The target is a viral endonuclease.

Target sequence: MRKEEQKMWDRLKPQMQALGVKYDRVESPATAPDFPDLAYTWGRRHGFIEMKATEIDDKGRLDLRHFTPGQRRWLRNRSPGGATWLLIRVYGPEEMWLVLKGTFAFSVADRPTLLDIEPFTYLTHKGGVTAEWLRQWLLQA

Starting binder sequence: SDDELYIKYMLETVEDAYKILEKILKRAKKKKKKKLIKKAMKFVKAFIDDIKDAEDSGDEEDYLEIAKEFDEFKNEKMEKMLKKIMALDDD

Predicted structure:
Amino acid sequence: MRKEEQKMWDRLKPQMQALGVKYDRVESPATAPDFPDLAYTWGRRHGFIEMKATEIDDKGRLDLRHFTPGQRRWLRNRSPGGATWLLIRVYGPEEMWLVLKGTFAFSVADRPTLLDIEPFTYLTHKGGVTAEWLRQWLLQA
Amino acid sequence: SDDELYIKYMLETVEDAYKILEKILKRAKKKKKKKLIKKAMKFVKAFIDDIKDAEDSGDEEDYLEIAKEFDEFKNEKMEKMLKKIMALDDD
Repeated sequence: MRKEEQKMWDRLKPQMQALGVKYDRVESPATAPDFPDLAYTWGRRHGFIEMKATEIDDKGRLDLRHFTPGQRRWLRNRSPGGATWLLIRVYGPEEMWLVLKGTFAFSVADRPTLLDIEPFTYLTHKGGVTAEWLRQWLLQA
Repeated sequence: SDDELYIKYMLETVEDAYKILEKILKRAKKKKKKKLIKKAMKFVKAFIDDIKDAEDSGDEEDYLEIAKEFDEFKNEKMEKMLKKIMALDDD
């Protein structure tokens, strides 16, 4: 899962740079184990992104068991102070990206189907991530 | 003011919950599931009205009470409500 999150970041970083977003990747669990993977500033907007990479299993379910209660609590509790997001890359024959507001982090199951998760999804993107897609949600307060 | 910003946040959060319920309702097939969703939507809509009423009153005690109710909604009731709905079989 950690290697797949690095691949996820490798795809995301050039698009963030193209938008001129200021960002910090946070990878040290010793300093704050529940702190999101990415903090960003874009103009006057600040936000935090938890990144999860997964695939659909043979029963049609995503594996989000690495989205821990502590991470869910962090995203939910900090949403009044700034934007908090869950960003999911679903790798497979057709790549898909889902972004969800952190406010509803506890409403997302550990092993949801795509149908289970879709009502909680703020935006979906099919294919590789683009700067235009990021622009649609990064600027949300 | 900070209170005005928090009221805006509370309304956005509860309105987002209402929109999530609408999405679930559009796909629900069984009558039992639809009834539970509609009941939840009624509760959430009443809560939106309660937040607006507290805002309109301008009374600090009304604001503090609605903010406490919102914290209980956000941190406990919303998750339990949505989990119960999503657990109902639609097949």

All structures and binding outcomes here are computed, and none has been tested experimentally.

## Variant 1: E79D

Basically, E79D leaves predicted binding about where it was. The shorter acid in binder helix 4 still touches target F106 and adds a hydrogen bond to target S107, while binder Y6 picks up target P80. These additions bring no clear benefit, and E79 stays.

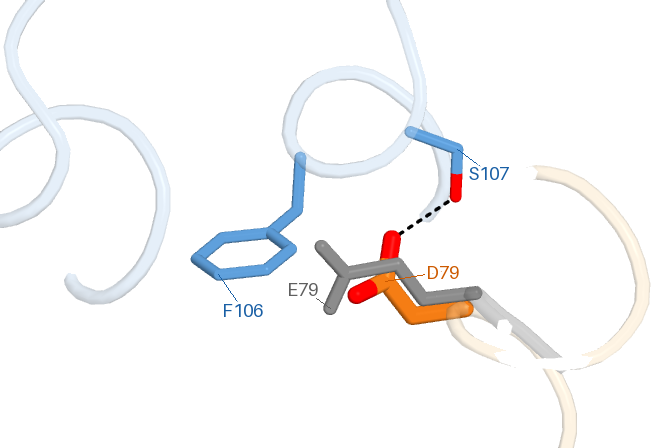
E79D beside target F106 and S107, with the old side chain gray, the new one orange and target residues blue. Dashes in these pictures mark polar contacts in a single prediction; only those that persist from model to model count as bonds in the text.

## Variant 2: K23N

All told, the K23N variant is predicted to bind more weakly. Both lysine and asparagine lie against target P119 from binder helix 1, so the contacts do not explain the drop. Lysine's positive charge may suit this region, which includes target E118, and K23 is kept.

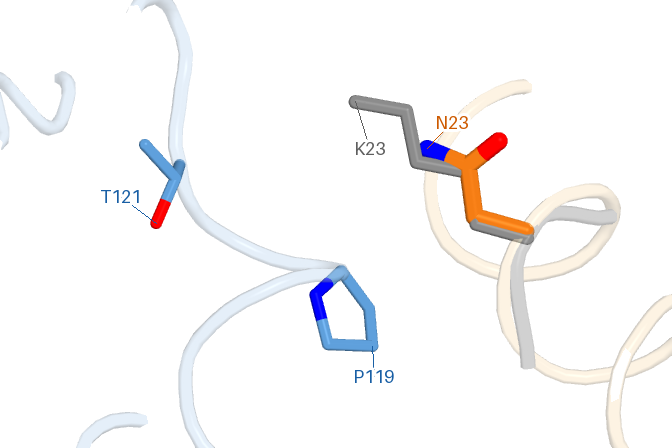
K23N with target P119 and T121.

## Variant 3: K23D

The model suggests that K23D leaves affinity far lower than before. Where lysine rested on target P119, the variant has no reliable bound arrangement. Repulsion between aspartate and target E118 is a plausible cause, and the substitution is dropped.

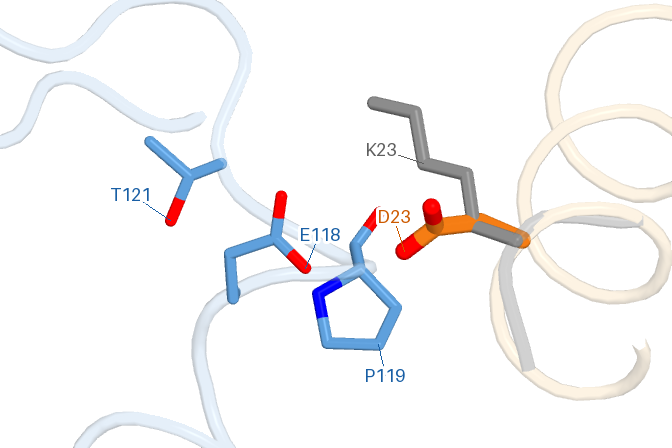
K23D laid onto the earlier design's pose, with target E118, P119 and T121.

## Variant 4: E79R

For the binder carrying E79R, predicted association is less favorable than for the best design so far. Arginine retains the contact with target F106 but brings a positive charge close to target R76. That repulsion probably explains why it fares worse than either acid, and E79 remains.

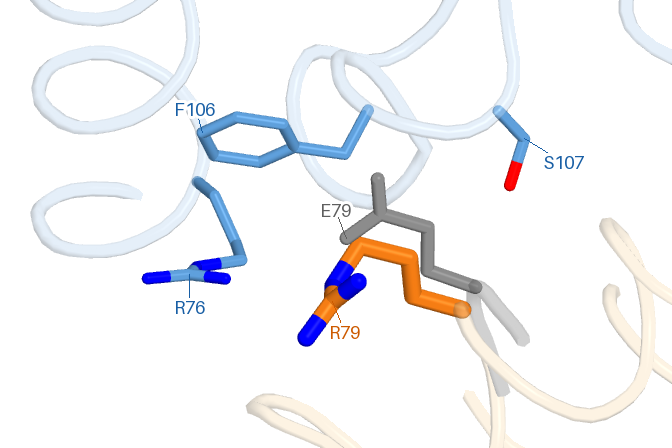
E79R with target R76, F106 and S107.

## Variant 5: R27Q

Computed against the best design so far, R27Q comes out about level. In binder helix 1, arginine hydrogen-bonds to the backbone of target L115, leans on L115 and P119, and forms a salt bridge with E118. Glutamine reproduces this network with a hydrogen bond replacing the salt bridge, so the charge seems dispensable. R27 stays in place.

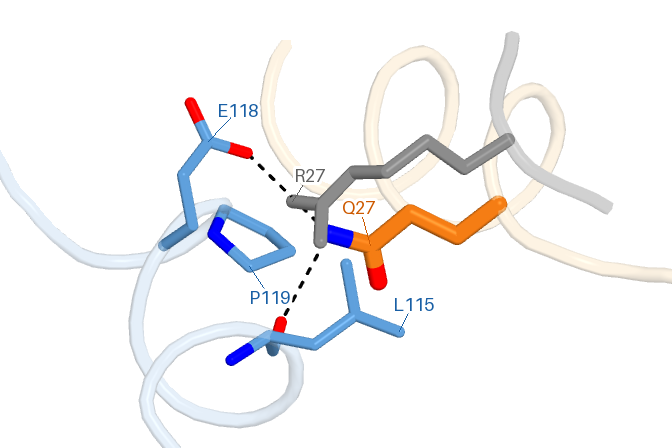
R27Q with target L115, E118 and P119.

## Variant 6: K74V

For predicted binding, K74V is highly detrimental. Valine in binder helix 4 still touches target R76 but cannot make lysine's hydrogen bond to that residue's backbone, and binder M86 loses target F120. Valine's branching also suits helices poorly, which may contribute. It is not adopted.

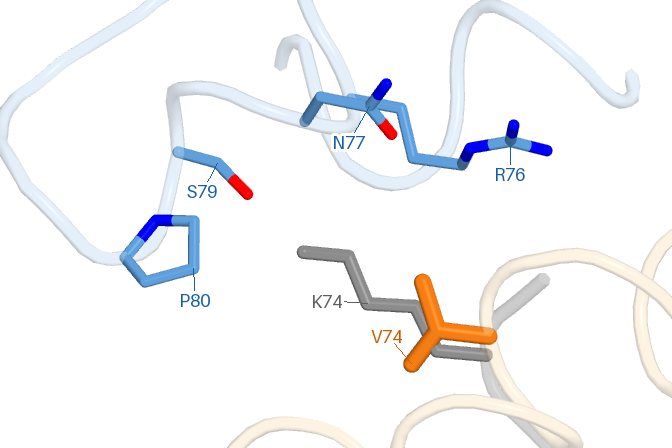
K74V with target R76, N77, S79 and P80.

## Variant 7: I20W

Basically, I20W pushes predicted binding sharply downward. Isoleucine in binder helix 1 nestles among target F104, P119 and F120, whereas the tryptophan variant cannot be placed with confidence. The large ring is probably too bulky for this hydrophobic patch, and I20 is retained.

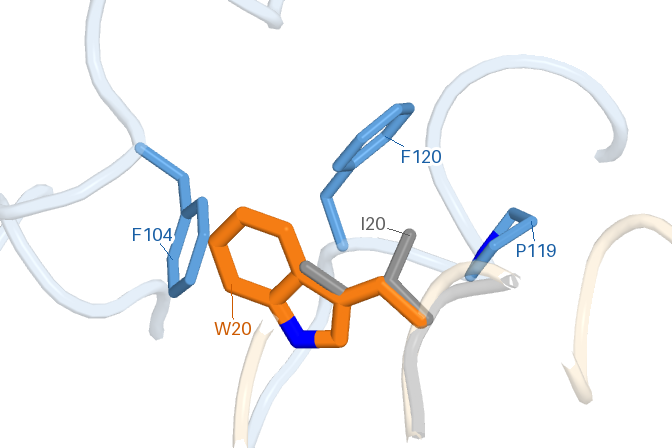
I20W laid onto the earlier design's pose, with target F104, P119 and F120.

## Variant 8: K23E

All told, the K23E variant is expected to bind much more weakly. As with aspartate, lysine's contact with target P119 gives way to an uncertain placement. Both acids fare worse than neutral asparagine, which points to charge more than length. K23 stays.

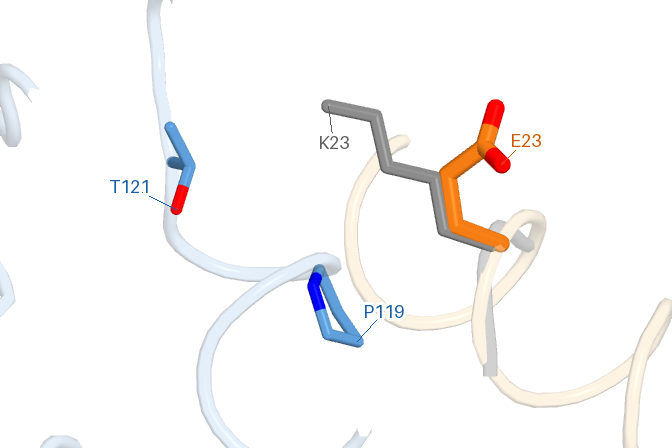
K23E with target P119 and T121.

## Variant 9: I20Q

The model suggests that I20Q greatly lowers affinity. No dependable complex emerges once isoleucine's fit against target F104, P119 and F120 is gone. Burying a polar amide there is likely costly, so the site appears to need nonpolar character as well as moderate size. I20 is kept.

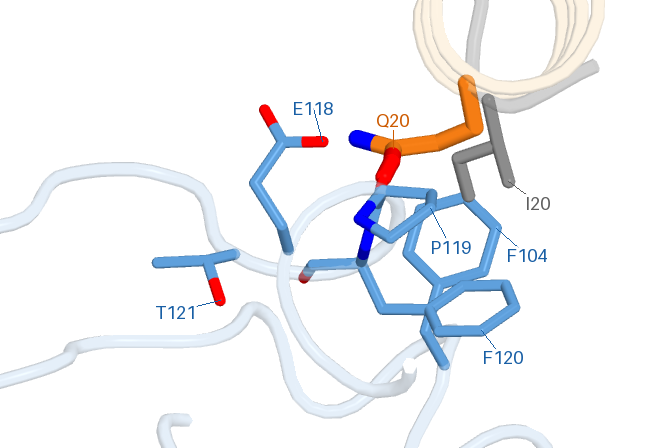
I20Q with target F104, E118, P119, F120 and T121.

## Variant 10: R27K

With R27K, modeled association is weaker than for the best design so far. Lysine preserves the salt bridge to target E118 but gives up the backbone hydrogen bond to L115 and the packing against L115 and P119. Binder M86 also loses target D116. Given the glutamine result, the hydrogen bond and packing seem to matter more than charge, and R27 remains.

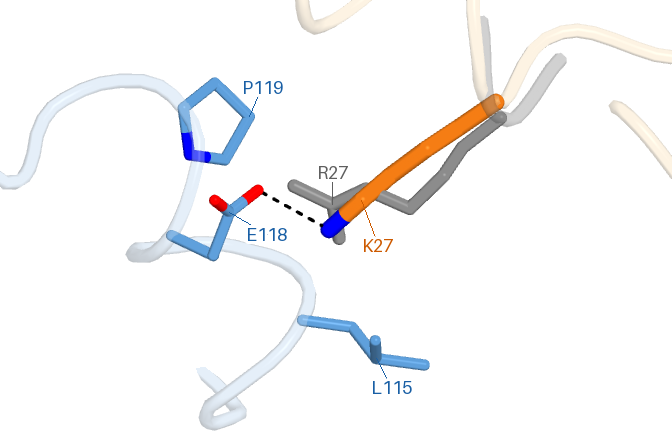
R27K with target L115, E118 and P119.

## Variant 11: N75Q

Computed against the best design so far, N75Q improves binding. Asparagine in binder helix 4 only grazes target R76 and N77, while glutamine settles against R76, probably thanks to its extra reach. Binder Y6 gains target P80, although binder M78 loses target F104. N75Q is carried forward.

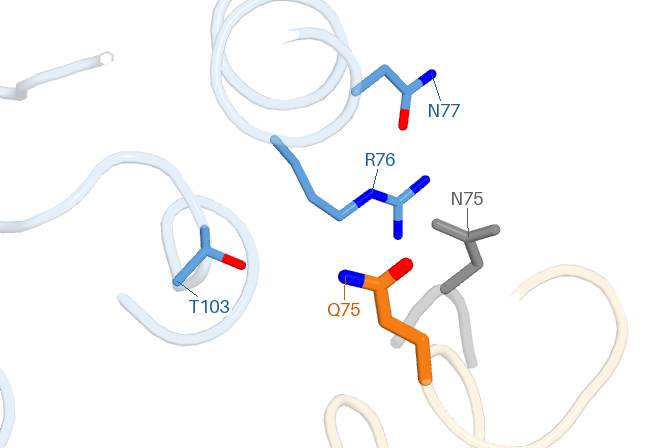
N75Q with target R76, N77 and T103.

## Variant 12: K83R

Added to N75Q, K83R is predicted to be beneficial. Lysine in binder helix 4 has no lasting target contact, but arginine hydrogen-bonds to the backbone of target F106 and lies against S107. In helix 1, binder Y9 and T13 gain contacts with target T103, and T13 also meets F104. Together these appear to outweigh the nearby like charge of target R72. The best design so far becomes N75Q+K83R.

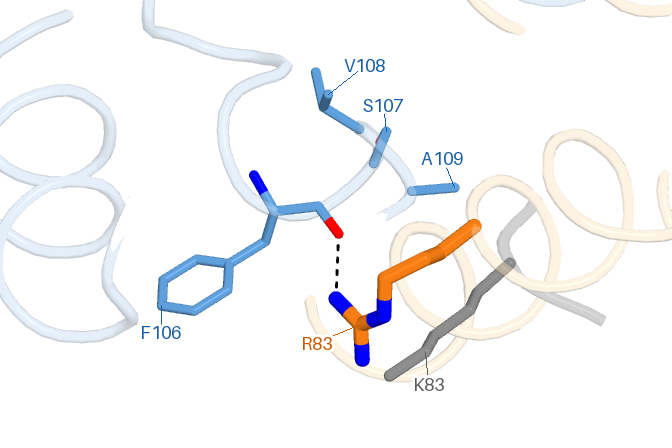
K83R with target F106, S107, V108 and A109.

## Variant 13: K74V

Basically, K74V pushes predicted binding downward in the N75Q+K83R background. Here neither lysine nor valine holds a contact with the target, yet binder T13 loses target T103 and F104, and binder M86 loses target I117. An indirect effect on helix 4 would fit both tests of this substitution. K74 stays.

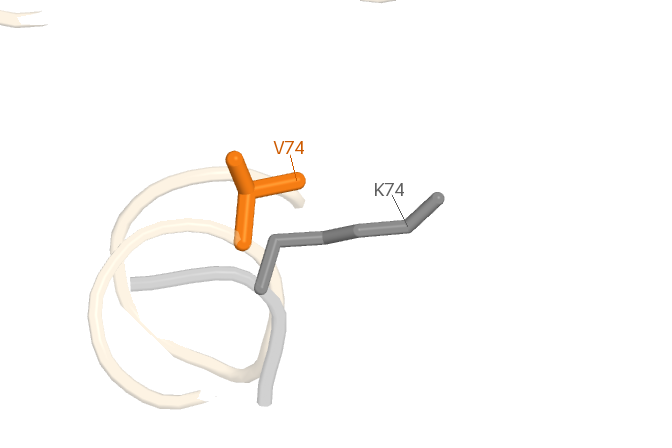
K74V, with no target residue close enough to be drawn.

## Variant 14: R27D

All told, the R27D variant is predicted to bind more weakly. Aspartate touches target L115 but forfeits the bond to its backbone, the salt bridge with E118 and the contact with P119. Binder I24 and L82 also lose target F120 and F104, respectively. The acid seems too short and poorly matched to E118, and it is set aside.

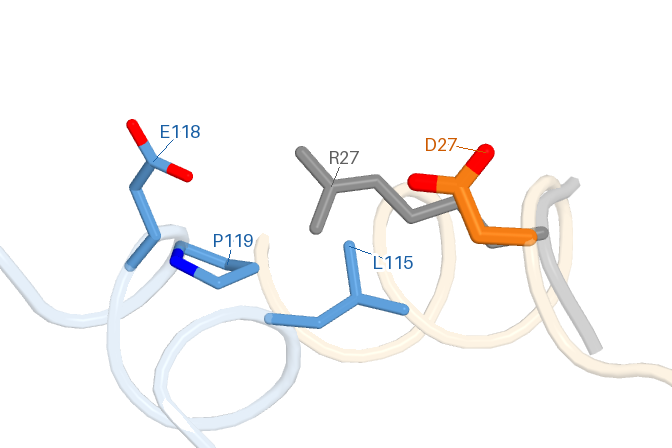
R27D with target L115, E118 and P119.

## Variant 15: A40K

The model suggests that A40K leaves affinity far lower than before. Neither residue at this position in binder helix 2 consistently touches the target, but binder Y9 and T13 lose their hydrogen bonds to target T103. A long, charged side chain may disturb how the binder's helices fit together. A40 is retained.

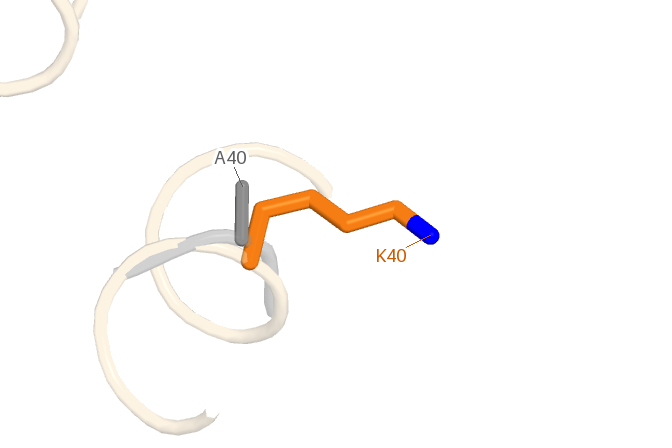
A40K with the old binder laid onto the new pose and no target residue close enough to be drawn.

## Variant 16: K33Y

For the binder carrying K33Y, predicted association is favored over the best design so far. Lysine in binder helix 2 forms a salt bridge with target D116, which tyrosine only brushes. Binder D89 also comes near the like-charged D116, and binder K23 loses target P119. These changes do not account for the gain. K33Y joins N75Q+K83R.

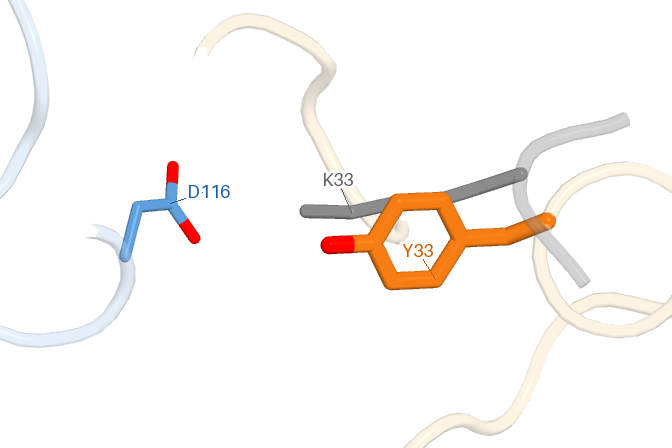
K33Y with target D116.

## Variant 17: R83F

Computed against the best design so far, R83F is roughly neutral for binding. Phenylalanine covers target S107, V108 and A109, as arginine does in this background, and binder K23 regains target P119. Losing the hydrogen bond to the target's F106 backbone may be offset by relief from repulsion with target R72. R83 is kept.

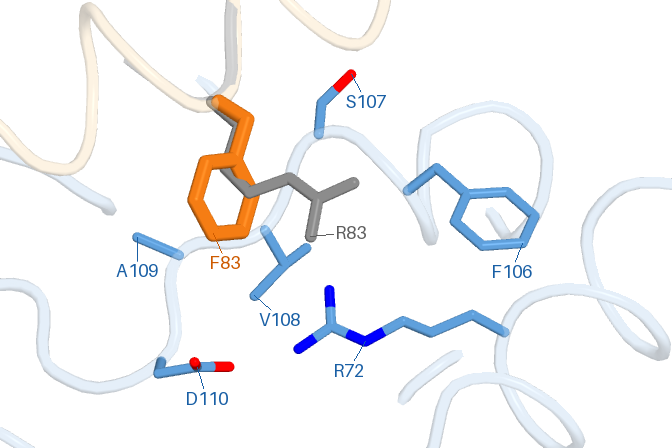
R83F with target R72, F106, S107, V108, A109 and D110.

## What the predictions favor

The best design overall is K33Y+N75Q+K83R, predicted to bind far better than the starting binder, with a confidently modeled interface.

Final sequence: SDDELYIKYMLETVEDAYKILEKILKRAKKKKYKKLIKKAMKFVKAFIDDIKDAEDSGDEEDYLEIAKEFDEFKQEKMEKMLRKIMALDDD

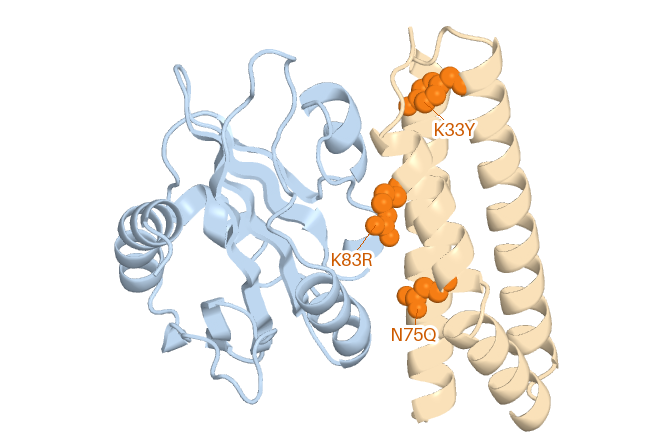
The final complex, with the target pale blue, the binder pale orange and side chains that differ from the start as orange spheres.

The predictions favor a hydrophobic center from binder helices 1 and 4 covering target F104, P119 and F120. Position 20 suits a medium nonpolar side chain such as isoleucine. Binder A17, I24, L82 and M86 extend that surface, though none was varied. Likewise untested, binder Y9 and T13 hydrogen-bond to target T103, and binder D16 pairs with target K101.

At the edges, binder position 27 favors arginine or glutamine, which bond to the target's L115 backbone while touching P119. Near target R76, the preference is for glutamine at binder 75 and an acid at 79. Position 83 accepts arginine or phenylalanine across target S107 to A109. Lysine is the best of those tried at 23, and tyrosine beats lysine at 33 for unclear reasons.

The models argue against tryptophan or glutamine at binder 20, asparagine and especially acids at 23, lysine or aspartate at 27, and arginine at 79. They also disfavor lysine at 40 and valine at 74, where predicted binding suffers even without direct target contact.